The target is a hydrogenase maturation protease from unclassified Hydrogenophilales, and the sequence shown may be one domain of it. The binding site combines helix and strand surfaces with neighbouring loops, including the N-terminus.

Target sequence: MNATTLVVGLGNPILGDDGVGWRVAELVRANLDDPDVEVLCLSLGGLSLMEYLAGYRRAIIVDAMTTGATPGNLYSMSAREMDELCAQHTASVHDLSLSSALAFGRGVGLDLPEEIWVVGVEAQPEFDFGETLSEPVSQAVSAAASAVEAWLCRVNPPPPMP

The binder is a nanobody (VHH) of 122 residues, starting as: QVQLVESGGGLVQAGASLRLSCAASGSISKYDIIRYGWYRQAPGKQRELVAAIRSGNGYTNYADSVKGRFTISRDRAKNMVYLQMNSLKPEDTAVYYCNFELQGRGYVLDSWGQGTQVTVSS

Here is the predicted structure of the unmutated complex.
């Protein structure tokens, strides 16, 4: 049985709030009992991330953001909308915009998902060394996980009841 | 600790088929398997990717030299990966290694087998 949906937590779990993507993804994994969904936690981005997305029909990415807004704020939008937001605020903590990496990956023949969604968590502007999330970001983890889970349900037809 | 053991290698004539298997044992249940791979190394050459398969969605990647002849498959429940090698050529002669990419808690690691010899005579 092949999963068609990927949940990816991005970030670095030893750089404070930059670890929030992993924390949210781990919570989603703990709550999830759906063989159609795979959950990964990765400390990479850009073109390297595209190899991990290949072969999935849809993906949702969870990552820290630094737009200057209040830490703990949540964003939930398409990858294209997220890139537009980040371009206005230089908020990306990764080397290459998500839309640019997707375009390049498709250009070299990777079978990338047609639908990519992003859940962002506003982080404190400077990442501290450590595994501890700041209080407002820590408090946002459950809400971010709920947003991921809602997206998983909203765009998938419900399976027949087991 | 995870241990990988390859099997199914041997000496065959050109045009023949072989099926390689790789089984994981030890602490494999501590990990989620991200990707299974087969690599090969001929004498005097660098180790090269032959085929890979993504655990979650079955997405495959093949070296150009083996496309259409080799097929990678996996059994997630048994923690096994296979390589069906058809239409073997002398150029396929190498030691074949299996590789599992594993997601641990807070890290990703590669586990490797010790290799199995495949020799294809003309």
């Amino acid at each position: 049985m092949n999963a068609t949906t990927l949940v990816v937590g991005l970030g670095n779990p030893i750089l404070g709030d930059d670890g929030v993507g992993w924390r949210v993804a781990e919570l989603v994994r703990a709550n999830l009992d759906d063989p159609d969904v795979e959950v990964l936690c990765l400390s990479l981005g850009g073109l390297s991330l595209m190899e991990y997305l290949a072969g999935y029909r849809r993906a949702i990415i969870v990552d820290a953001m630094t737009t200057g807004a209040t830490p703990g704020n949540l964003y939930s939008m398409s990858a294209r909308e997220m890139d537009e937001l980040c371009a206005q605020h230089t908020a990306s903590v990764h080397d290459l915009s998500l839309s640019s990496a997707l375009a390049f990956g498709r250009g070299v023949g990777l079978d990338l998902p047609e639908e990519i969604w992003v859940v962002g968590v506003e982080a404190q502007p400077e990442f501290d060394f450590g595994e501890t999330l700041s209080e407002p970001v820590s408090q946002a983890v459950s809400a971010a996980a709920s947003a991921v889970e809602a997206w998983l349900c909203r765009v998938n037809p419900p399976p027949p009841m087991p | 600790q995870v241990q990988l053991v390859e099997s199914g290698g041997g000496l065959v004539q050109a045009g023949a088929s072989l099926r390689l298997s790789c089984a994981a044992s030890g602490s494999i249940s501590k990990y989620d398997i991200i990707r299974y791979g087969w690599y090969r190394q001929a004498p005097g050459k660098q180790r090269e990717l032959v085929a890979a398969i993504r655990s979650g969605n079955g997405y495959t990647n093949y070296a150009d030299s083996v496309k259409g002849r080799f097929t990678i498959s996996r059994d997630r429940a048994k923690n096994m990966v296979y390589l069906q090698m058809n239409s073997l050529k002398p150029e396929d002669t190498a030691v074949y290694y299996c590789n599992f990419e594993l997601q641990g808690r807070g890290y990703v690691l590669d586990s490797w087998g010790q290799g199995t010899q495949v020799t294809v005579s003309s």

Numbering is sequential along each chain and follows no antibody scheme. All structures and binding outcomes here come from computation, not from experiment. Each trial mutates the parent, meaning the best design so far.

## Trial 1: E101M

Problem: Binder E101, in CDR3, hydrogen-bonds to target Y52. What does E101M do?

Solution: It is expected to reduce affinity, so the parent stays. The variant cannot be placed reliably on the target. Methionine has similar reach but lacks the carboxylate, which probably suits the tyrosine hydroxyl.

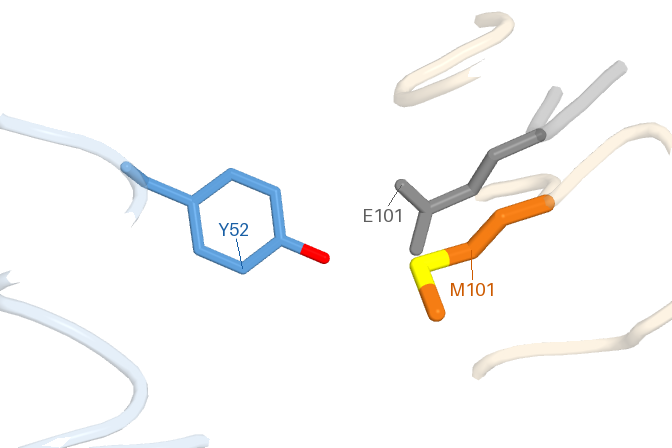
E101M beside target Y52, with the old side chain gray, the new one orange and the target's residues blue. Here and below, any dashes link polar atoms that lie close in one sampled model; some don't hold up in repeat predictions, and the text doesn't count them.

## Trial 2: N57D

Problem: In CDR2, the backbone of binder N57 hydrogen-bonds to target N2. The residue also bonds to the backbone of target A54 and G55 and rests against G55 and Y56. How does N57D fare?

Solution: The mutation is expected to reduce affinity and is dropped. No dependable binding mode emerges. Aspartate keeps asparagine's shape, but its charged side chain cannot donate hydrogen bonds, which the target backbone may require.

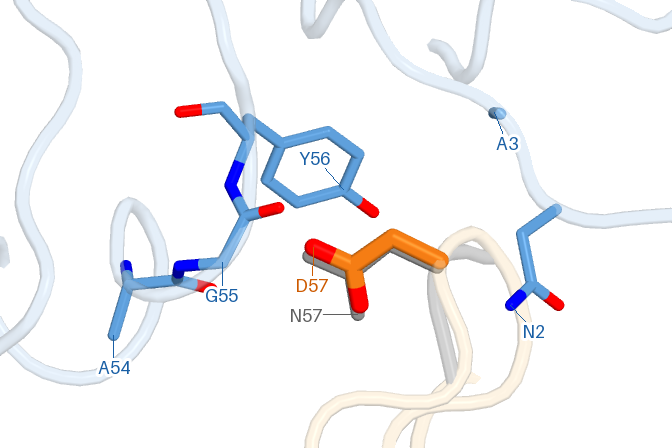
N57D laid onto the parent's pose, near target N2, A54, G55 and Y56.

## Trial 3: G56R/N57Y

Problem: Binder G56 shares a backbone hydrogen bond with target A3, while its neighbour N57 holds the target's A54 to Y56 loop. What follows from G56R/N57Y?

Solution: Together they are expected to reduce affinity, and neither is kept. The binder's position becomes uncertain. Larger side chains may crowd this CDR2 turn, though their effects are not separated here.

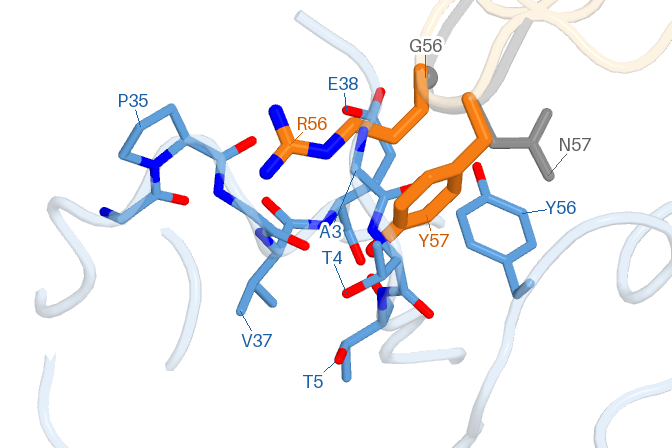
G56R/N57Y overlaid on the parent's pose, near target A3, P35, E38 and Y56.

## Trial 4: N57Y

Problem: Binder N57 lies against target G55 and Y56. What does N57Y do alone?

Solution: It is expected to reduce affinity even with binder G56 intact, and the parent stands. No trustworthy complex results. The ring is probably too bulky to reproduce asparagine's close bonds to the target backbone.

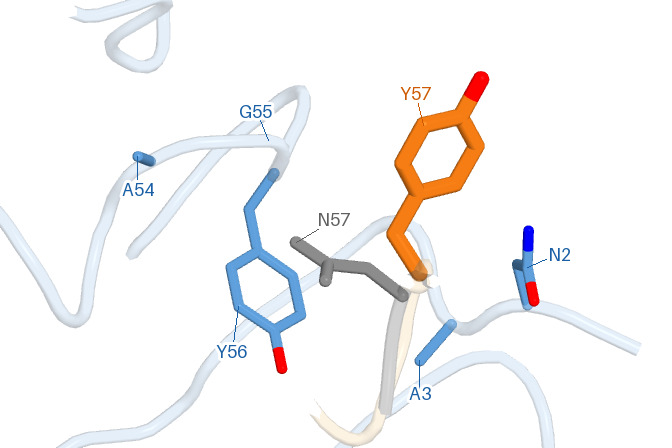
N57Y superimposed on the parent's pose, with target N2, A54, G55 and Y56.

## Trial 5: N57E

Problem: N57E puts a longer, acidic side chain where the binder meets the backbone of target A54 and G55. What is the effect?

Solution: Glutamate is expected to reduce affinity and is set aside. Its contacts cannot be read with confidence. Like aspartate, it offers no side-chain donor, and its charge may sit poorly near carbonyl oxygens.

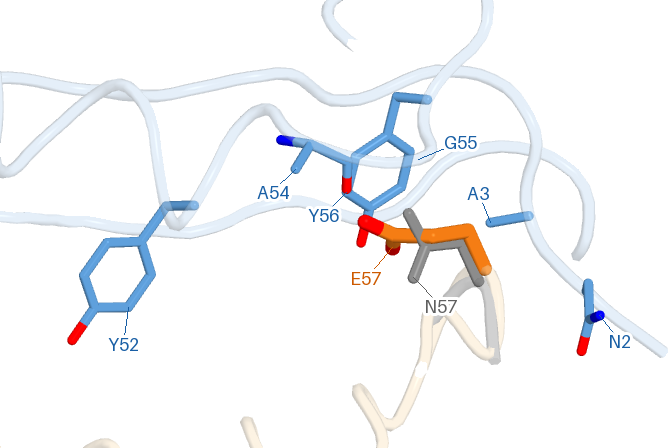
N57E laid onto the parent's pose, near target Y52, A54, G55 and Y56.

## Trial 6: G56I/N57Y

Problem: Binder G56 and N57 bond to target A3 and N2, respectively, through their backbones. How does G56I/N57Y compare with the parent?

Solution: This pair is expected to reduce affinity and is discarded, with no reliable docking predicted. N57Y alone is already unfavorable, so isoleucine evidently fails to rescue it, but its own effect is unknown.

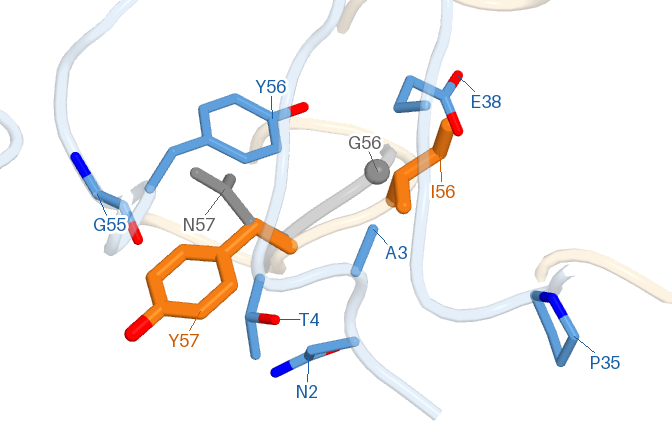
G56I/N57Y overlaid on the parent's pose, with target N2, A3, E38 and Y56.

## Trial 7: R54W/Q103R

Problem: Binder R54, in CDR2, bonds to the backbone of target E51 and leans on Y52. Binder Q103, in CDR3, bonds to the backbone of target C41. What about R54W/Q103R?

Solution: The combination is expected to reduce affinity, leaving the parent in place. The modelled arrangement is too uncertain to interpret. Tryptophan's bulk or the loss of glutamine's amide could be responsible.

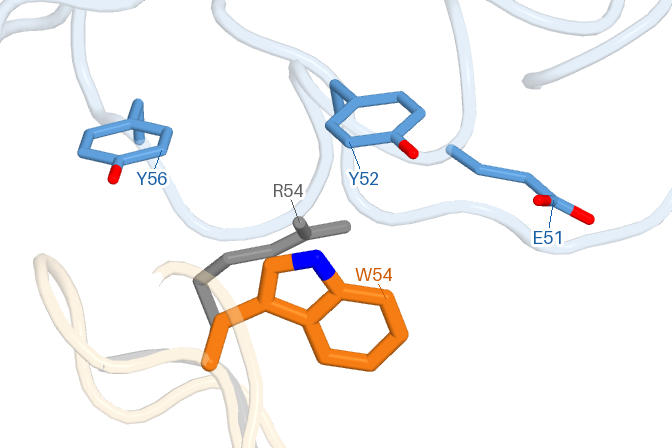
R54W superimposed on the parent's pose, beside target E51, Y52 and Y56.

## Trial 8: N57H

Problem: The amide of binder N57 sits against the target's A54 to Y56 loop. What happens with the polar ring of N57H?

Solution: Histidine is expected to reduce affinity and is not retained. The binder finds no convincing placement. Since histidine can donate a hydrogen bond, asparagine's size and geometry probably matter too.

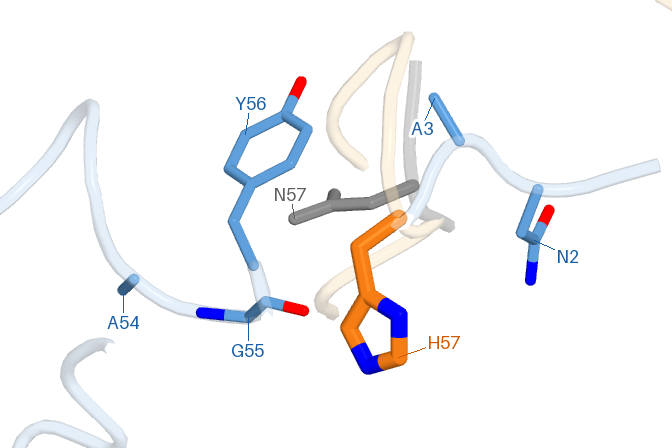
N57H laid onto the parent's pose, near target N2, A54, G55 and Y56.

## Trial 9: Q103W

Problem: Binder Q103 hydrogen-bonds to a target strand at the backbone of C41. What does Q103W bring?

Solution: The swap is expected to reduce affinity, so glutamine stays. The resulting interface is uncertain. A rigid indole may be unable to approach the strand as a slender, flexible amide does.

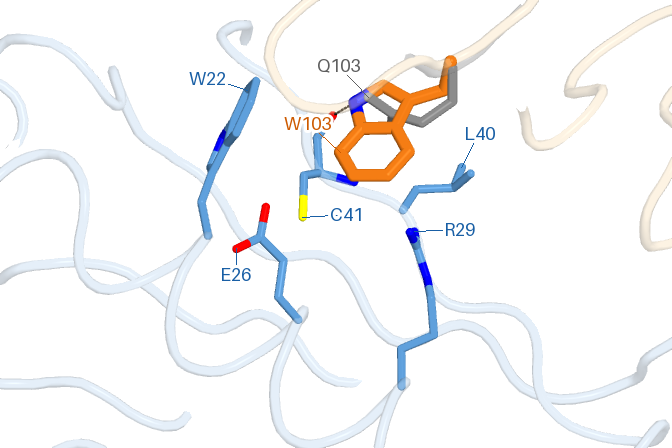
Q103W among target W22, E26, R29, L40 and C41.

## Trial 10: D32Q

Problem: Binder D32, in CDR1, forms a salt bridge with target R29. How does D32Q change things?

Solution: It is expected to enhance affinity greatly, and the variant becomes the parent. Binder Q32 hydrogen-bonds to target R29, E38 and the backbone of V39. A longer, neutral amide likely suits this patch of mixed charge, where aspartate attracts the arginine but may repel the glutamate.

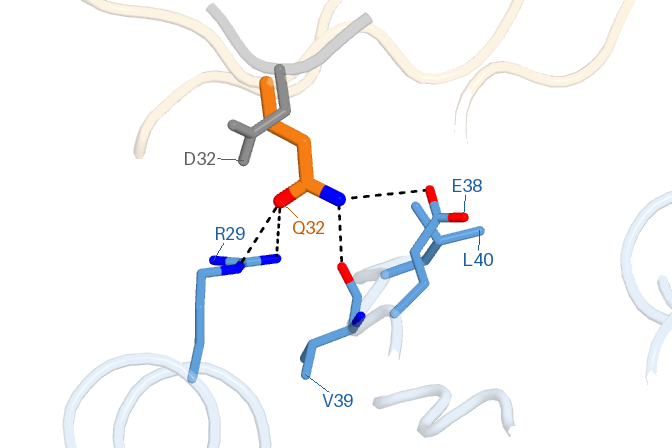
D32Q with target R29, E38, V39 and L40.

## Trial 11: R54L/R105E

Problem: In this parent, binder R54 bonds to the backbone of target E51 and Y52 and lies against Y52. Binder R105, in CDR3, has no lasting contact with the target. What does R54L/R105E do?

Solution: The pair is expected to enhance affinity by a wide margin, and both mutations carry forward. Binder L54 retains the packing against target Y52, while binder E105 still has no stable partner. Elsewhere, binder R35 gains a salt bridge with target E51, and binder R76 loses a hydrogen bond to the backbone of target M1.

Leucine may cover the tyrosine while making room for the new bridge, and less positive charge could also help. Neither mutation is tested alone, so the gain belongs to the pair.

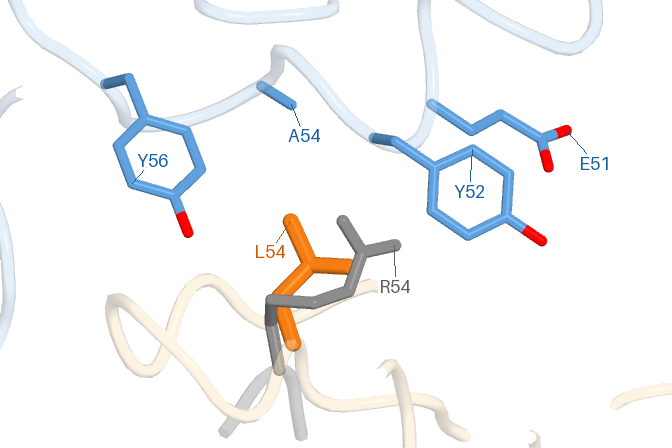
R54L beside target E51, Y52, A54 and Y56.

## Trial 12: L54Y/Y107L

Problem: Binder L54 rests on target Y52, and binder Y107, in CDR3, only grazes target W22. How does L54Y/Y107L fare?

Solution: It is expected to reduce affinity sharply and is dropped. No credible binding geometry appears. An aromatic ring may be too large for position 54, consistent with trial 7, but both trials include another mutation.

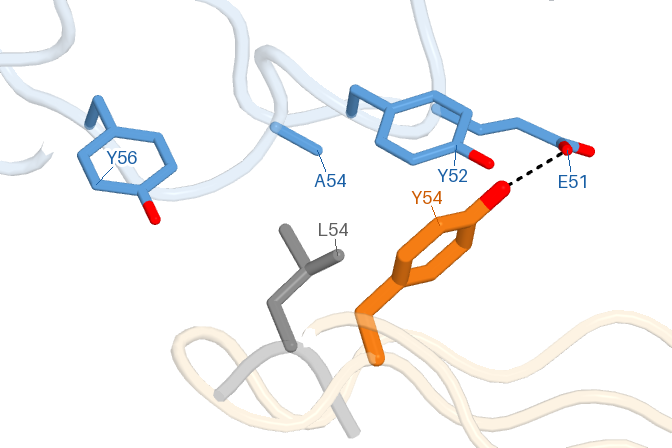
L54Y near target E51, Y52, A54 and Y56.

## Trial 13: G56R

Problem: Binder G56 pairs with target A3, backbone to backbone. What does G56R do by itself?

Solution: Arginine is expected to reduce affinity greatly, so glycine remains. Binder R56 keeps the backbone bond, presses against target A3 and E38, bonds to the backbone of P35 and forms a salt bridge with E38. However, binder R76 loses its own bridge to target E38, and binder Q32 loses its bond to target R29. The new arginine seems to compete for a partner already in use, so added contacts need not mean a better interface.

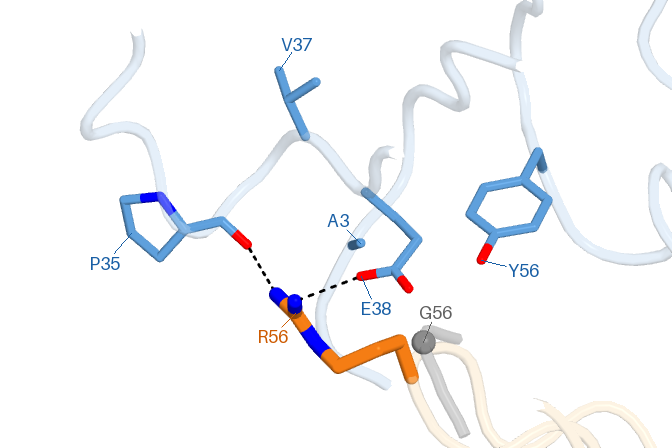
G56R with target A3, P35, V37, E38 and Y56.

## Trial 14: L54I/E101H

Problem: Binder L54 and E101 both meet target Y52, through packing and a hydrogen bond respectively. What comes of L54I/E101H?

Solution: These mutations are expected to reduce affinity substantially, and the parent is kept. Binder H101 still bonds to target Y52, but binder I54 no longer packs there and merely brushes target E51 and Y56. Binder R35 gains packing against target E51. Isoleucine branches closer to the backbone than leucine and may fit the ring less well, although histidine could also contribute to the loss.

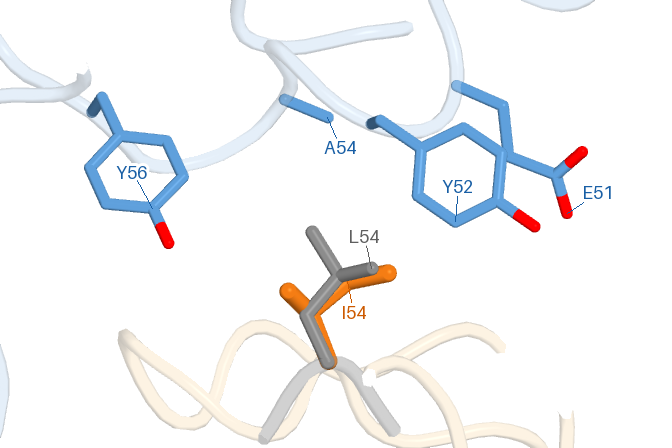
L54I beside target E51, Y52, A54 and Y56.

## Trial 15: Y59K

Problem: Binder Y59, in CDR2, lies across target A54, G55 and D111 and bonds to the backbone of D111. What does Y59K do beside that acidic residue?

Solution: Lysine is expected to reduce affinity markedly and is not adopted. The complex cannot be modelled with confidence. Any attraction to the aspartate probably fails to replace tyrosine's flat surface and hydrogen bond.

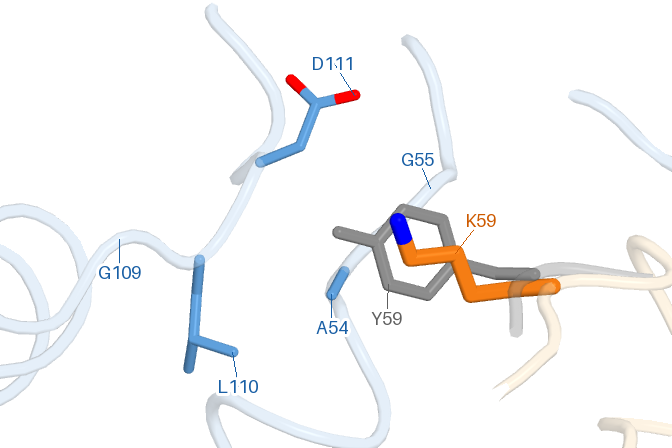
Y59K among target A54, G55, G109, L110 and D111.

## Trial 16: G58A

Problem: Binder G58, in CDR2, makes only glancing contact with target N2. What is the effect of G58A?

Solution: It is expected to leave affinity about the same, and the parent keeps glycine. Alanine's contact with target N2 is just as faint, suggesting that the methyl group neither fills a pocket nor clashes.

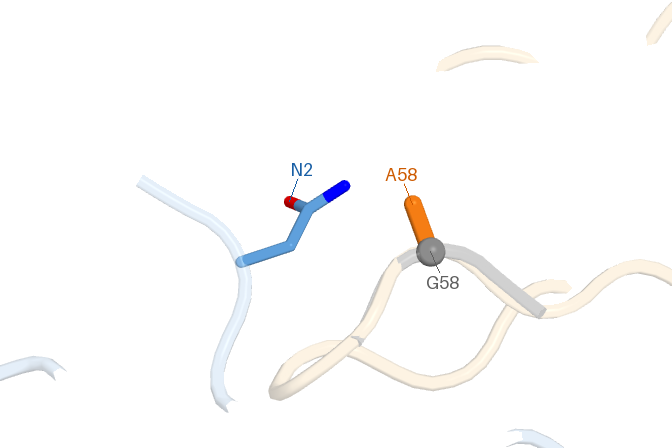
G58A next to target N2.

## Trial 17: G106R

Problem: Binder G106, in CDR3, skims target P13 and W22. How does G106R compare with the parent?

Solution: The mutation is expected to enhance affinity and is kept. Binder R106 settles against target I14 and E131 and forms a salt bridge with E131. Binder I34 also gains packing with target L42, while binder R35 gains packing and a hydrogen bond with target Y52. Unlike the arginine at position 56, this one appears to reach an acid without displacing another binder residue.

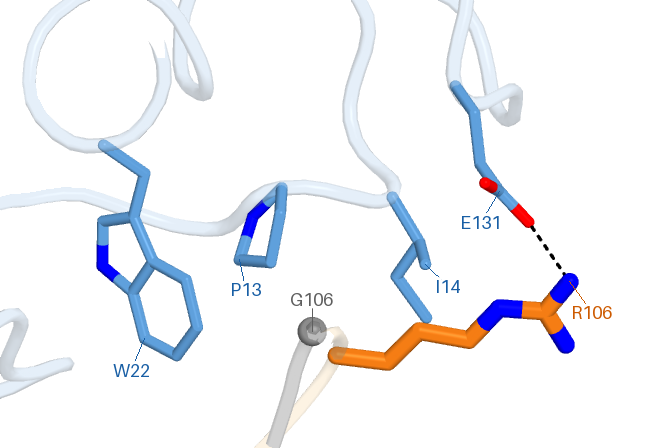
G106R with target P13, I14, W22 and E131.

## What this target wants

The best design overall carries D32Q/R54L/R105E/G106R. Together these mutations are expected to enhance affinity greatly over the start, and the interface is predicted with confidence.

Final sequence: QVQLVESGGGLVQAGASLRLSCAASGSISKYQIIRYGWYRQAPGKQRELVAAILSGNGYTNYADSVKGRFTISRDRAKNMVYLQMNSLKPEDTAVYYCNFELQGERYVLDSWGQGTQVTVSS

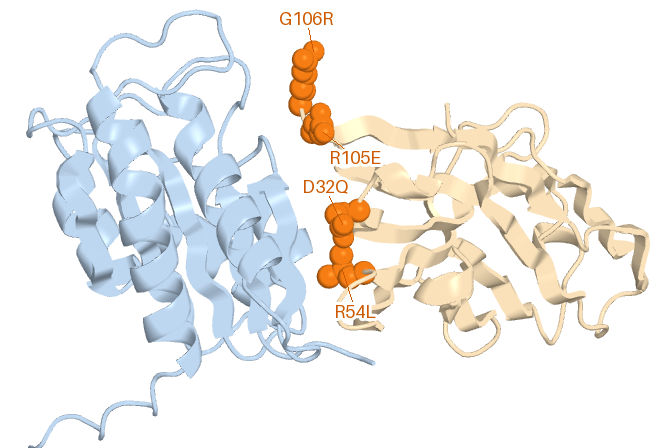
The final complex, with the target pale blue, the binder pale orange and side chains that differ from the start as orange spheres.

The predictions favor surrounding target Y52 with both aliphatic and polar groups. Binder I34 and L54 supply packing, R35 and E101 supply hydrogen bonds, and R35 also pairs with target E51. In CDR2 they favor glycine at 56, asparagine at 57 and tyrosine at 59, fitted closely to the target's loop backbones. The binder's framework helps too, with R74 meeting target N2 and R76 meeting target E38.

They also favor neutral amides at binder positions 32 and 103, the latter bonding to target E26, R29 and C41 in the final model. Arginine at 106 extends the interface to target E131, while binder V108 covers target W22 and L42.

The predictions disfavor acids or rings at binder position 57, lysine at 59, methionine at 101, tryptophan at 103, and an arginine at 56 that appears to compete for target E38. Aromatic residues and isoleucine at 54 also look risky, though they are seen only alongside other mutations.